The target is a bacterial amidohydrolase family protein, or one domain of it: MPATEAAPRYLIRNALLYDGDCETGYTADLLVEDGKIAAVSRTPLPEPAGARVIDATGKWVTPGFIDIHTHYDAEVEINPGLSESLRHGVTTVSMGSCGLSLVMGTPDDLADMFTRVEGIPSDYVKGLLREVKDWDGPGDYWAHLGRLPLGPNLASFVGHSTIRAAAMGMERSLSTGNEPTREEMARMDGSLQEALDAGFLGLSLNLLHYDRMDGDRYRSRPT

The starting design is a 65-residue minibinder: RLVQMIAIDADGDIYTARFPLADDNDLDELRDAVKEFLKMVEEEMEEEDDDDDDYDLEINIFFFP

The predicted pose of the binder on its target:
């Protein structure tokens, strides 16, 4: 039995509902209790006592959108509400794309990597990470993020370039022609497995200048 | 174990494939699977009659338990 005194109830009236099963929308009322949809009705629902009523006449209701490709890794540390995504109906975001993630490495190395790939100002990321980074791996990172007042749900990939730099050191990882040693490969494998065990979705890569040789870009070759 | 690879090129075209990974030496198998995936993507790009060899690819590899 839900604790009605502890959880707000919402009645959404007259929405054009796109429920994920139908290609066309239909008019419906929705009752939301304890963060879940308790009822959907094509006819008017009676207003429950104490419910907050939202008039959705002329408005849509859809399942929350999932943004599978974001670069919110730094933004989430400043604006954990991620309000711009929420304003557009995005309720889950995935981070750690394009071979980059903040999960491991020093603040200076991470800032340098983000600047090289995404064009984000290095001083901005560096200053942010020096101030906030208190984690050293996937579990610590999720614990850190879990302490933030997050808006949407978070998911993340671990970045290949991030793992490579942590295993090989920044200079070796960025130099052309350097292959990981057996020991560096083992560290990369361990880092990936640790991230997967902690609930990361998988591995992301960014292959610039998609050619037969890895010569010019620090993320142009997998592993 | 099964991985799903999804690549997106600069034009927004999407390429997908799934690869089984059966053995404890996951990074070697993963590297080989990525190379095979890239070969498949290159062949599809050539079919579009676009010789743009500066393609940037964003690849996400999902690991299913």
């Amino acid at each position: 039995m839900p604790a009605t005194e502890a959880a707000p109830r919402y009645l959404i009236r007259n929405a054009l509902l796109y429920d994920g099963d139908c290609e066309t929308g239909y008019t419906a009322d929705l009752l939301v209790e304890d963060g879940k949809i308790a009822a959907v009705s094509r006819t008017p629902l009676p207003e429950p006592a104490g419910a907050r009523v939202i008039d959705a006449t002329g408005k849509w209701v859809t399942p929350g959108f999932i943004d599978i490709h974001t670069h919110y890794d730094a933004e989430v540390e400043i604006n954990p509400g991620l309000s711009e995504s929420l304003r557009h109906g995005v309720t889950t975001v995935s981070m750690g794309s394009c071979g980059l993630s903040l999960v491991m490495g020093t603040p200076d190395d991470l800032a340098d990597m983000f600047t090289r790939v995404e064009g984000i100002p290095s001083d901005y990321v560096k200053g942010l990470l020096r101030e906030v980074k208190d984690w050293d791996g996937p579990g610590d990172y999720w614990a850190h993020l879990g302490r933030l007042p997050l808006g949407p749900n978070l998911a993340s990939f671990v970045g290949h370039s991030t793992i490579r730099a942590a295993a090989m050191g920044m200079e070796r990882s960025l130099s052309t022609g350097n292959e990981p040693t057996r020991e560096e490969m083992a560290r990369m494998d361990g880092s990936l497995q640790e991230a997967l065990d902690a609930g990361f979705l998988g591995l992301s890569l960014n292959l610039l200048h998609y050619d037969r040789m890895d010569g010019d870009r620090y993320r142009s070759r997998p592993t | 174990r099964l991985v799903q690879m999804i690549a997106i090129d600069a034009d927004g075209d999407i390429y997908t494939a799934r690869f089984p990974l059966a053995d404890d030496n996951d990074l070697d198998e993963l590297r080989d699977a990525v190379k095979e995936f890239l070969k498949m993507v290159e062949e599809e790009m050539e079919e579009e009659d676009d010789d743009d060899d500066d393609y940037d690819l964003e690849i996400n590899i999902f690991f299913f338990p």

The binder's third strand pairs, backbone to backbone, with the target stretch from Leu201 to Leu207, while its first helix leans on the target's Met185, Met188, Asp189, Leu207, Pro222 and Thr223. All structures and binding outcomes here are computed rather than measured.

Each candidate is made from the template, the best design so far, and compared with it. Substituted residues belong to the binder, and the partners they touch belong to the target.

## Candidate 1

Leu38 to Phe alters a helix residue resting on Leu207, and Phe62 to Leu a strand residue against Phe157 and Leu201. Is predicted binding improved or worsened?

Result: Neither; it is on par, and the template stays. Phe38 adds contact with the target's Arg212, but Leu62 keeps only Phe157, and the binder's Asp56 loses its hydrogen bond to His209. Gains and losses may cancel.

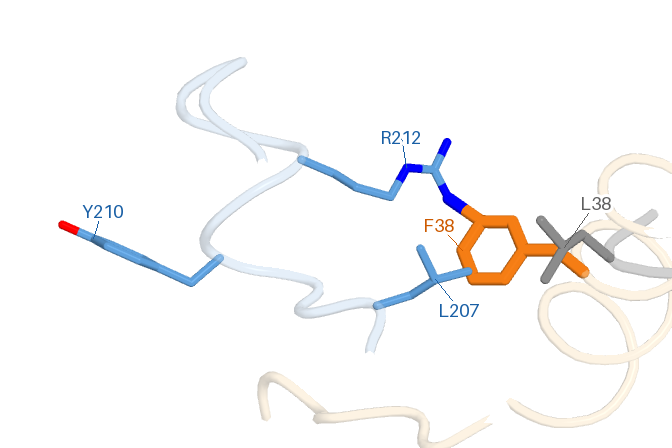
Leu38 to Phe near Leu207, Tyr210 and Arg212, with the old side chain gray, the new one orange and target residues blue. Throughout, dashed lines are the polar contacts of just the one model drawn; only those that persist from model to model count as bonds in the text.

## Candidate 2

Asp54 to Asn changes a loop residue touching His209. Asp56 to Tyr replaces a strand residue that meets Leu208 and hydrogen-bonds to the His209 backbone. If built, would this candidate beat the template?

Result: Probably not; they are predicted to be even, so the template stands. Asn54 shifts to Tyr210, while Tyr56 keeps Leu208 and bonds to Asn206 instead, apparently an equal trade.

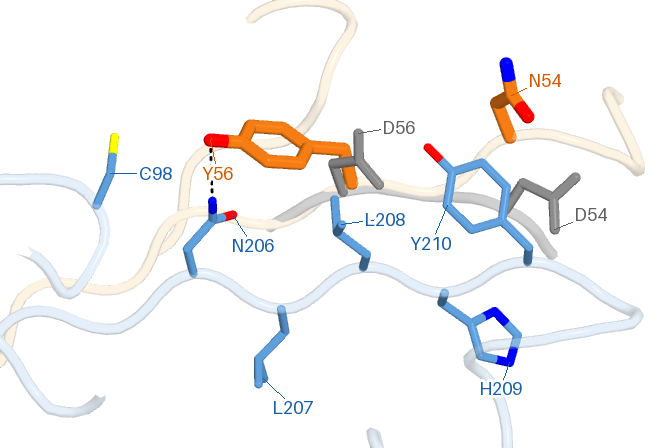
Asp54 to Asn and Asp56 to Tyr beside the target's Asn206 through Tyr210.

## Candidate 3

Tyr55 to Glu replaces a loop residue that only grazes Leu207, Leu208 and His209. Should it bind worse than the template?

Result: No, predicted binding is about the same, and Tyr55 stays. Glu55 pairs its backbone with His209, but the binder's Asp56 loses its bond there. The ring seems to contribute little in this template.

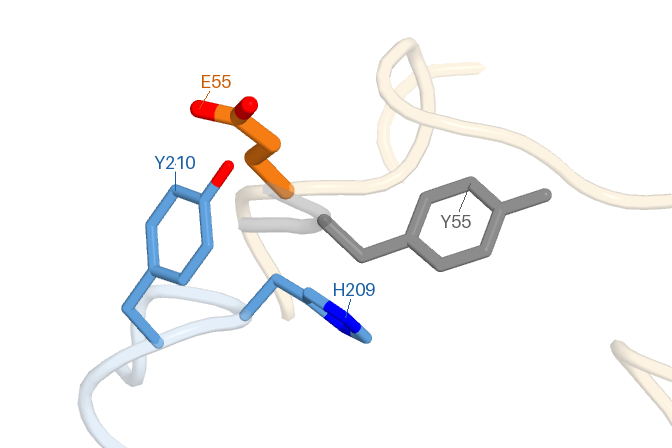
Tyr55 to Glu near the target's His209 and Tyr210.

## Candidate 4

Leu27 to Ser affects a helix residue nestled against Met185, Met188 and Asp189. Phe62 to Asp removes the ring beside Phe157 and Leu201. Is this an improvement or a regression?

Result: A predicted regression, and it is dropped. No reliable binding arrangement emerges. Both substitutions put small polar groups against largely nonpolar surfaces, so either could be responsible.

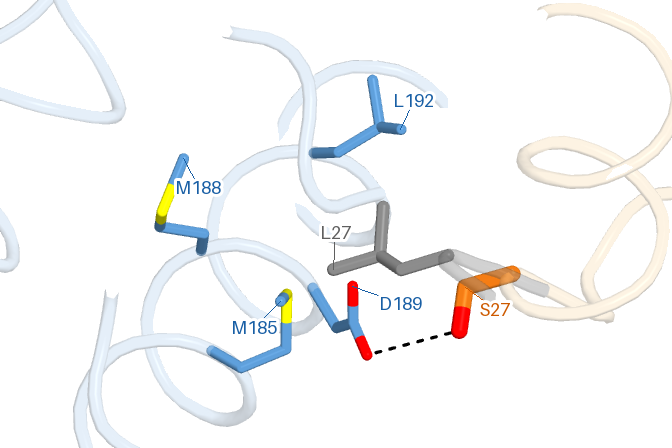
Leu27 to Ser near the target's Met185, Met188, Asp189 and Leu192.

## Candidate 5

Asp53 to Glu and Tyr55 to Trp change loop residues that brush His209 and, for Tyr55, Leu207 and Leu208. Ile59 to Phe enlarges a strand residue that pairs with Leu205 and lies against it and Leu207. Would this outdo the template?

Result: Probably not; it is predicted to fall short and is discarded. Its placement on the target is uncertain. A ring at 59 might crowd the paired strands, though the loop changes could also matter.

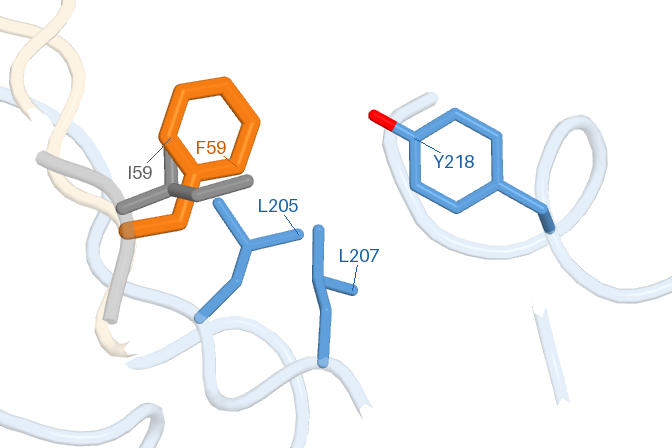
Ile59 to Phe near the target's Leu205, Leu207 and Tyr218.

## Candidate 6

Val34 to Asp changes the helix contact with Pro222. Glu58 to Ile replaces a strand residue that hydrogen-bonds to His69 and touches Cys98. Should this candidate bind worse?

Result: Yes, it is predicted to be worse, and the template remains. The complex cannot be modelled with confidence. Charging a nonpolar contact and removing a hydrogen-bonding group are both plausible costs.

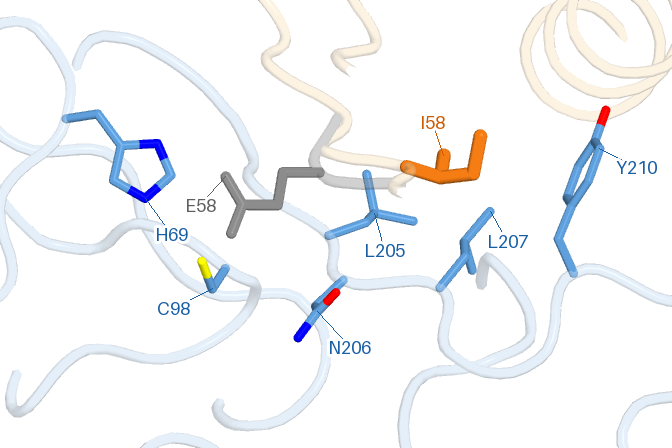
Glu58 to Ile, laid onto the template's pose, near the target's His69, Cys98 and Asn206.

## Candidate 7

Ile61 to Val shortens a strand residue that pairs with Leu203 and presses against it and Leu205. Does predicted binding rise or fall?

Result: Neither; it holds level, and the template is unchanged. Val61 loses the side-chain packing but keeps the backbone bond. Valine, also branched and well suited to strands, seems sufficient.

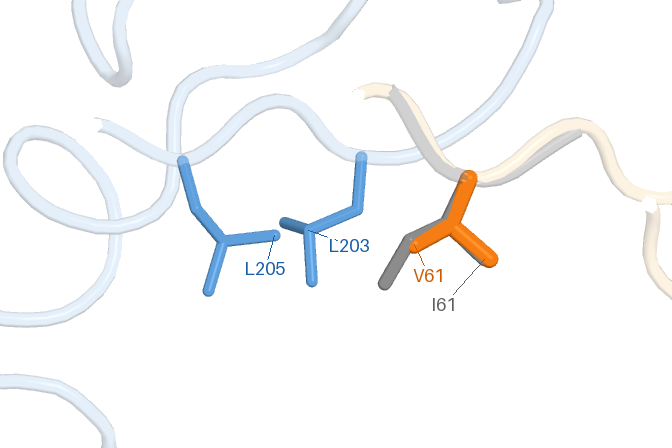
Ile61 to Val facing the target's Leu203 and Leu205.

## Candidate 8

Asp56 to Ser shortens the residue contacting Leu208 and His209. Phe63 to Arg replaces a ring lying on Leu196 and Gly202, at a strand position paired with Leu201. If made, would this surpass the template?

Result: Probably not; weaker binding is predicted, and it is set aside. No dependable pose is found. Arginine may suit the nonpolar patch poorly, but its effect cannot be separated from the serine's.

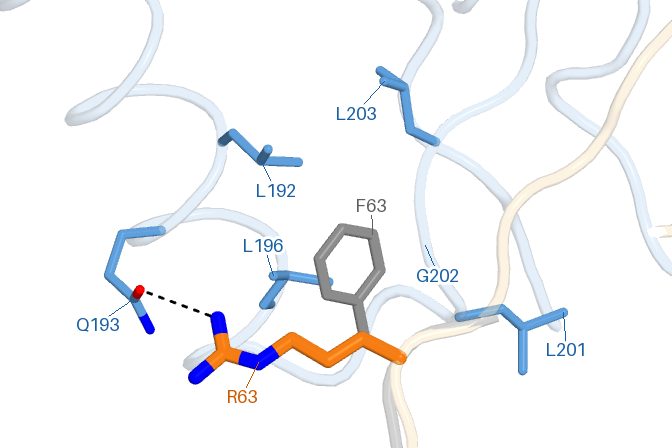
Phe63 to Arg near the target's Leu196, Leu201, Gly202 and Leu203.

## Candidate 9

Asn25 to Ser changes a loop residue with no persistent target contact. Should binding suffer?

Result: No, it is predicted to improve, and this becomes the template. Ser25 makes no lasting contact either, so the contacts do not explain the gain.

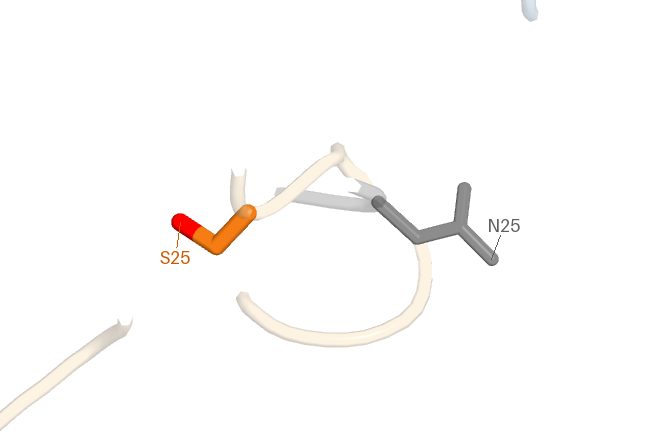
Asn25 to Ser, with no target residue near enough to draw.

## Candidate 10

Asp53 to Glu changes a loop residue whose backbone now bonds to His209. Ile61 to His alters the strand residue against Leu203 and Leu205. Is this a step forward or back?

Result: A large predicted step back, so it is dropped. Its bound position is unresolved. A polar ring between leucines is a plausible cause, though Glu53 has now appeared in two losing candidates and cannot be cleared.

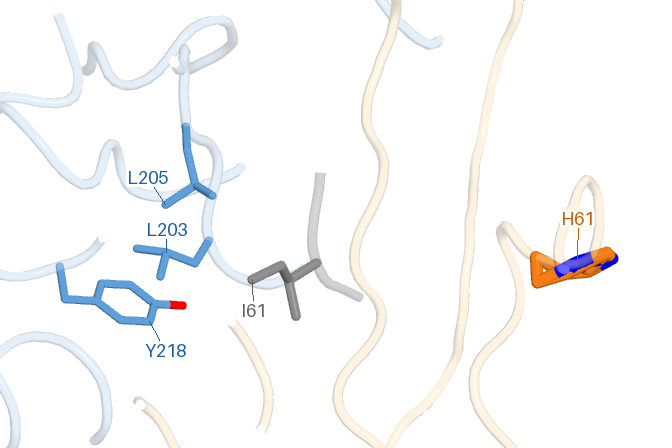
Ile61 to His, laid onto the template's pose, near the target's Leu203, Leu205 and Tyr218.

## Candidate 11

Lys35 to Asp reverses a helix charge that skims Asp216. On the strand, Asp56 to Glu lengthens the residue touching Leu208, and Glu58 to Asp shortens the one touching Cys98. Would this beat the template?

Result: Most likely, yes; it is predicted to bind better, and all three substitutions carry forward. Glu56 and Asp58 keep their partners and both hydrogen-bond to Asn206, while Asp58 also touches His69. The binder's Asp54 gains a bond to the Asp211 backbone, and Asp35 has no settled partner. The new lengths may suit Asn206, but no substitution is tested alone.

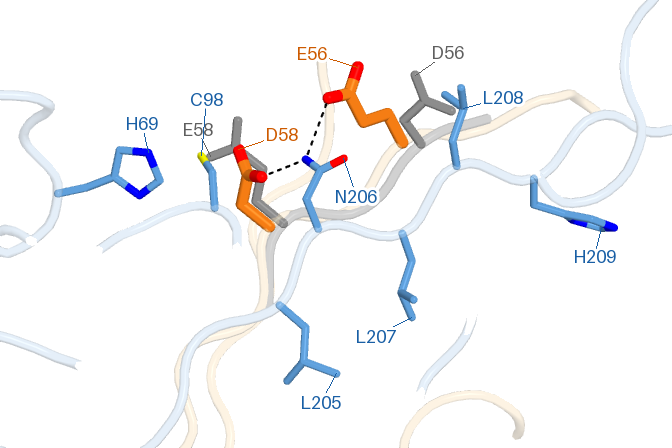
Asp56 to Glu and Glu58 to Asp near the target's His69, Cys98, Asn206 and Leu208.

## Candidate 12

Arg31 to Tyr replaces a helix residue touching Thr223. Ile61 to Val again trims the strand residue against Leu203 and Leu205. Should this bind less well?

Result: No, better binding is predicted, making this the template. Tyr31 hydrogen-bonds to His160 and settles against it, Met185, Arg217 and Tyr218. The binder's Asp32 and Asp35 form salt bridges with Arg217, and Leu27 gains a backbone bond to Asp189, while Asp54 loses its bond to Asp211. Val61 retains Leu203 only.

Because Val61 alone was neutral in an earlier template, tyrosine is the likelier contributor. Its ring offers packing, and removing a positive charge may let the target's Arg217 approach.

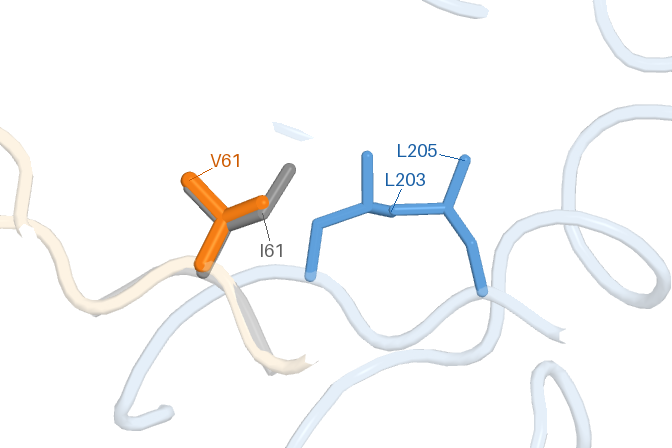
Ile61 to Val beside the target's Leu203 and Leu205.

## Candidate 13

Tyr31 to Arg removes the ring beside His160, Met185, Arg217 and Tyr218. Asp35 to Asn neutralizes a partner of Arg217 and Tyr218, and Tyr55 to Ala trims a loop residue paired with His209. Is predicted binding better or worse?

Result: Far worse, and the template stays. Arg31 reaches only Pro222, Asn35 finds no stable partner, and Ala55 touches His209 without the backbone bond. The binder's Asp32 also loses its salt bridge. Dismantling the network around Arg217 probably matters, though the blame cannot be divided.

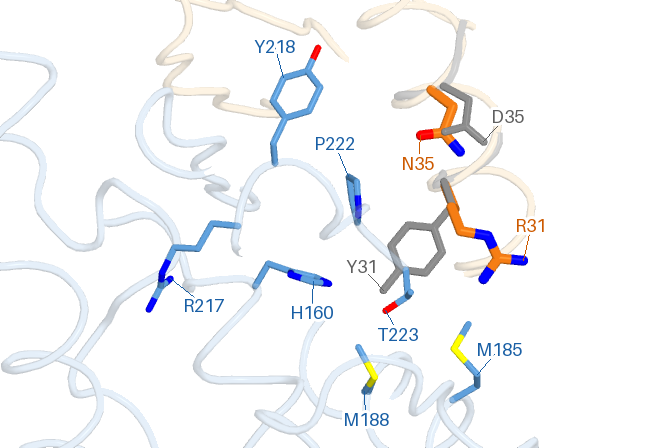
Tyr31 to Arg and Asp35 to Asn near the target's His160, Met185, Arg217, Tyr218 and Pro222.

## Candidate 14

Pro20 to Glu changes a second-strand residue without regular target contact. Leu38 to Val shortens the helix residue on Leu207, and Phe62 to Ile replaces the ring against Phe157 and Leu201. Would this outperform the template?

Result: Most likely, yes; with better predicted binding, it becomes the template. Glu20 stays clear of the target, Val38 keeps Leu207, Ile62 keeps only Phe157, and the binder's Asp35 loses its bridge to Arg217. These contacts do not explain the gain. Glutamate and isoleucine might stabilize the binder's strands better than the residues they replace.

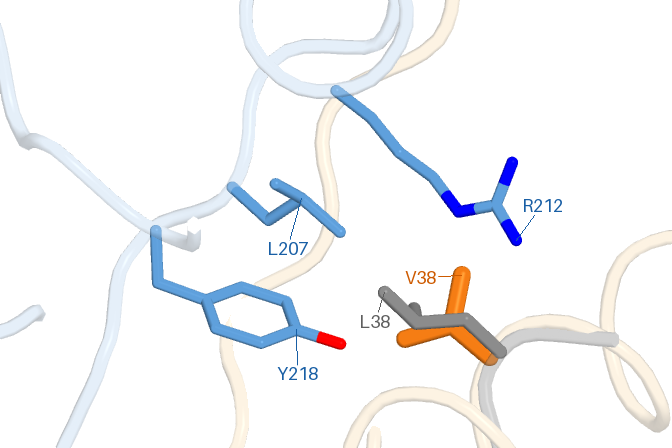
Leu38 to Val near the target's Leu207, Arg212 and Tyr218.

## Candidate 15

Asp26 to Ser changes a loop residue in faint contact with Asp189. Phe63 to Arg again replaces the ring on Leu196 and Gly202. Should binding weaken?

Result: Yes, it is predicted to weaken, and neither substitution is kept. Ser26 still only brushes Asp189. Arg63 retains Leu196 and the Leu201 backbone bond but loses Gly202, while the binder's Asp35 regains Arg217 and loses its backbone bond to Tyr218. Both Arg63 candidates fall short, suggesting a preference for the ring, although each carries another substitution.

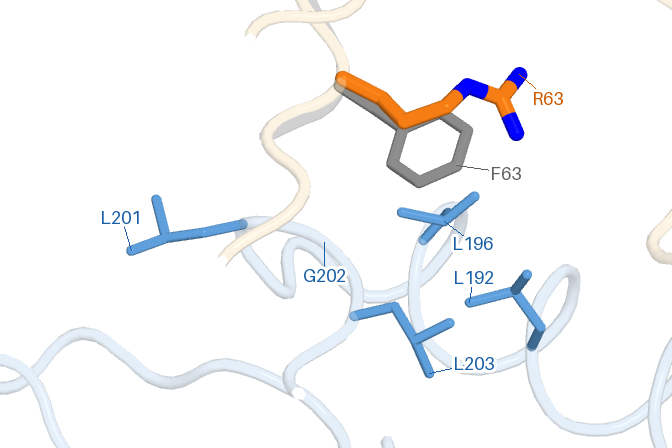
Phe63 to Arg near the target's Leu192, Leu196, Leu201 and Gly202.

## What the target wants

Candidate 14 is the best design, predicted to bind far better than the start, with a confidently modelled interface: RLVQMIAIDADGDIYTARFELADDSDLDELYDAVDEFVKMVEEEMEEEDDDDDDYELDINVIFFP

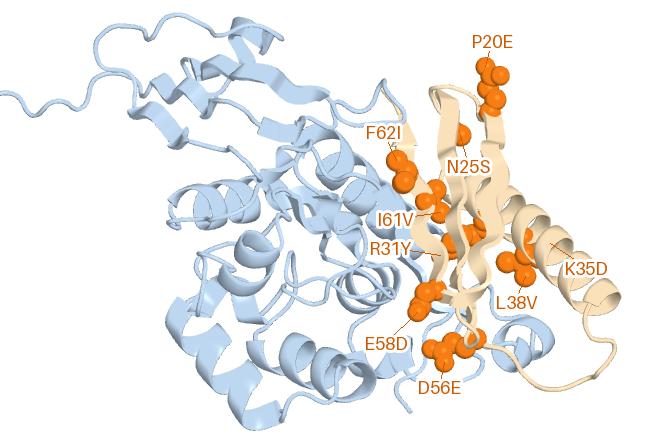
The final complex, with the target pale blue, the binder pale orange and side chains that differ from the start as orange spheres.

The predictions favor a binder strand whose backbone at 55, 57, 59, 61 and 63 pairs with the target's His209, Leu207, Leu205, Leu203 and Leu201. They favor branched nonpolar side chains at 59, 61 and 62, phenylalanine at 63, and hydrogen-bond acceptors at 56 and 58 for the target's Asn206.

On the binder's helix, they favor nonpolar residues at 27, 34 and 38, with tyrosine at 31 reaching the target's His160. Acidic residues complement the target's arginines: in the final model, the binder's Asp32 meets Arg217, while Asp35 and Glu42 meet Arg212.

The evidence on what to avoid comes from combined substitutions, so it is less certain. The predictions lean against polar or charged side chains at binder positions 27, 34 and 61 through 63, a bulky ring at 59, a nonpolar residue at 58, and giving up Tyr31 and Asp35 together.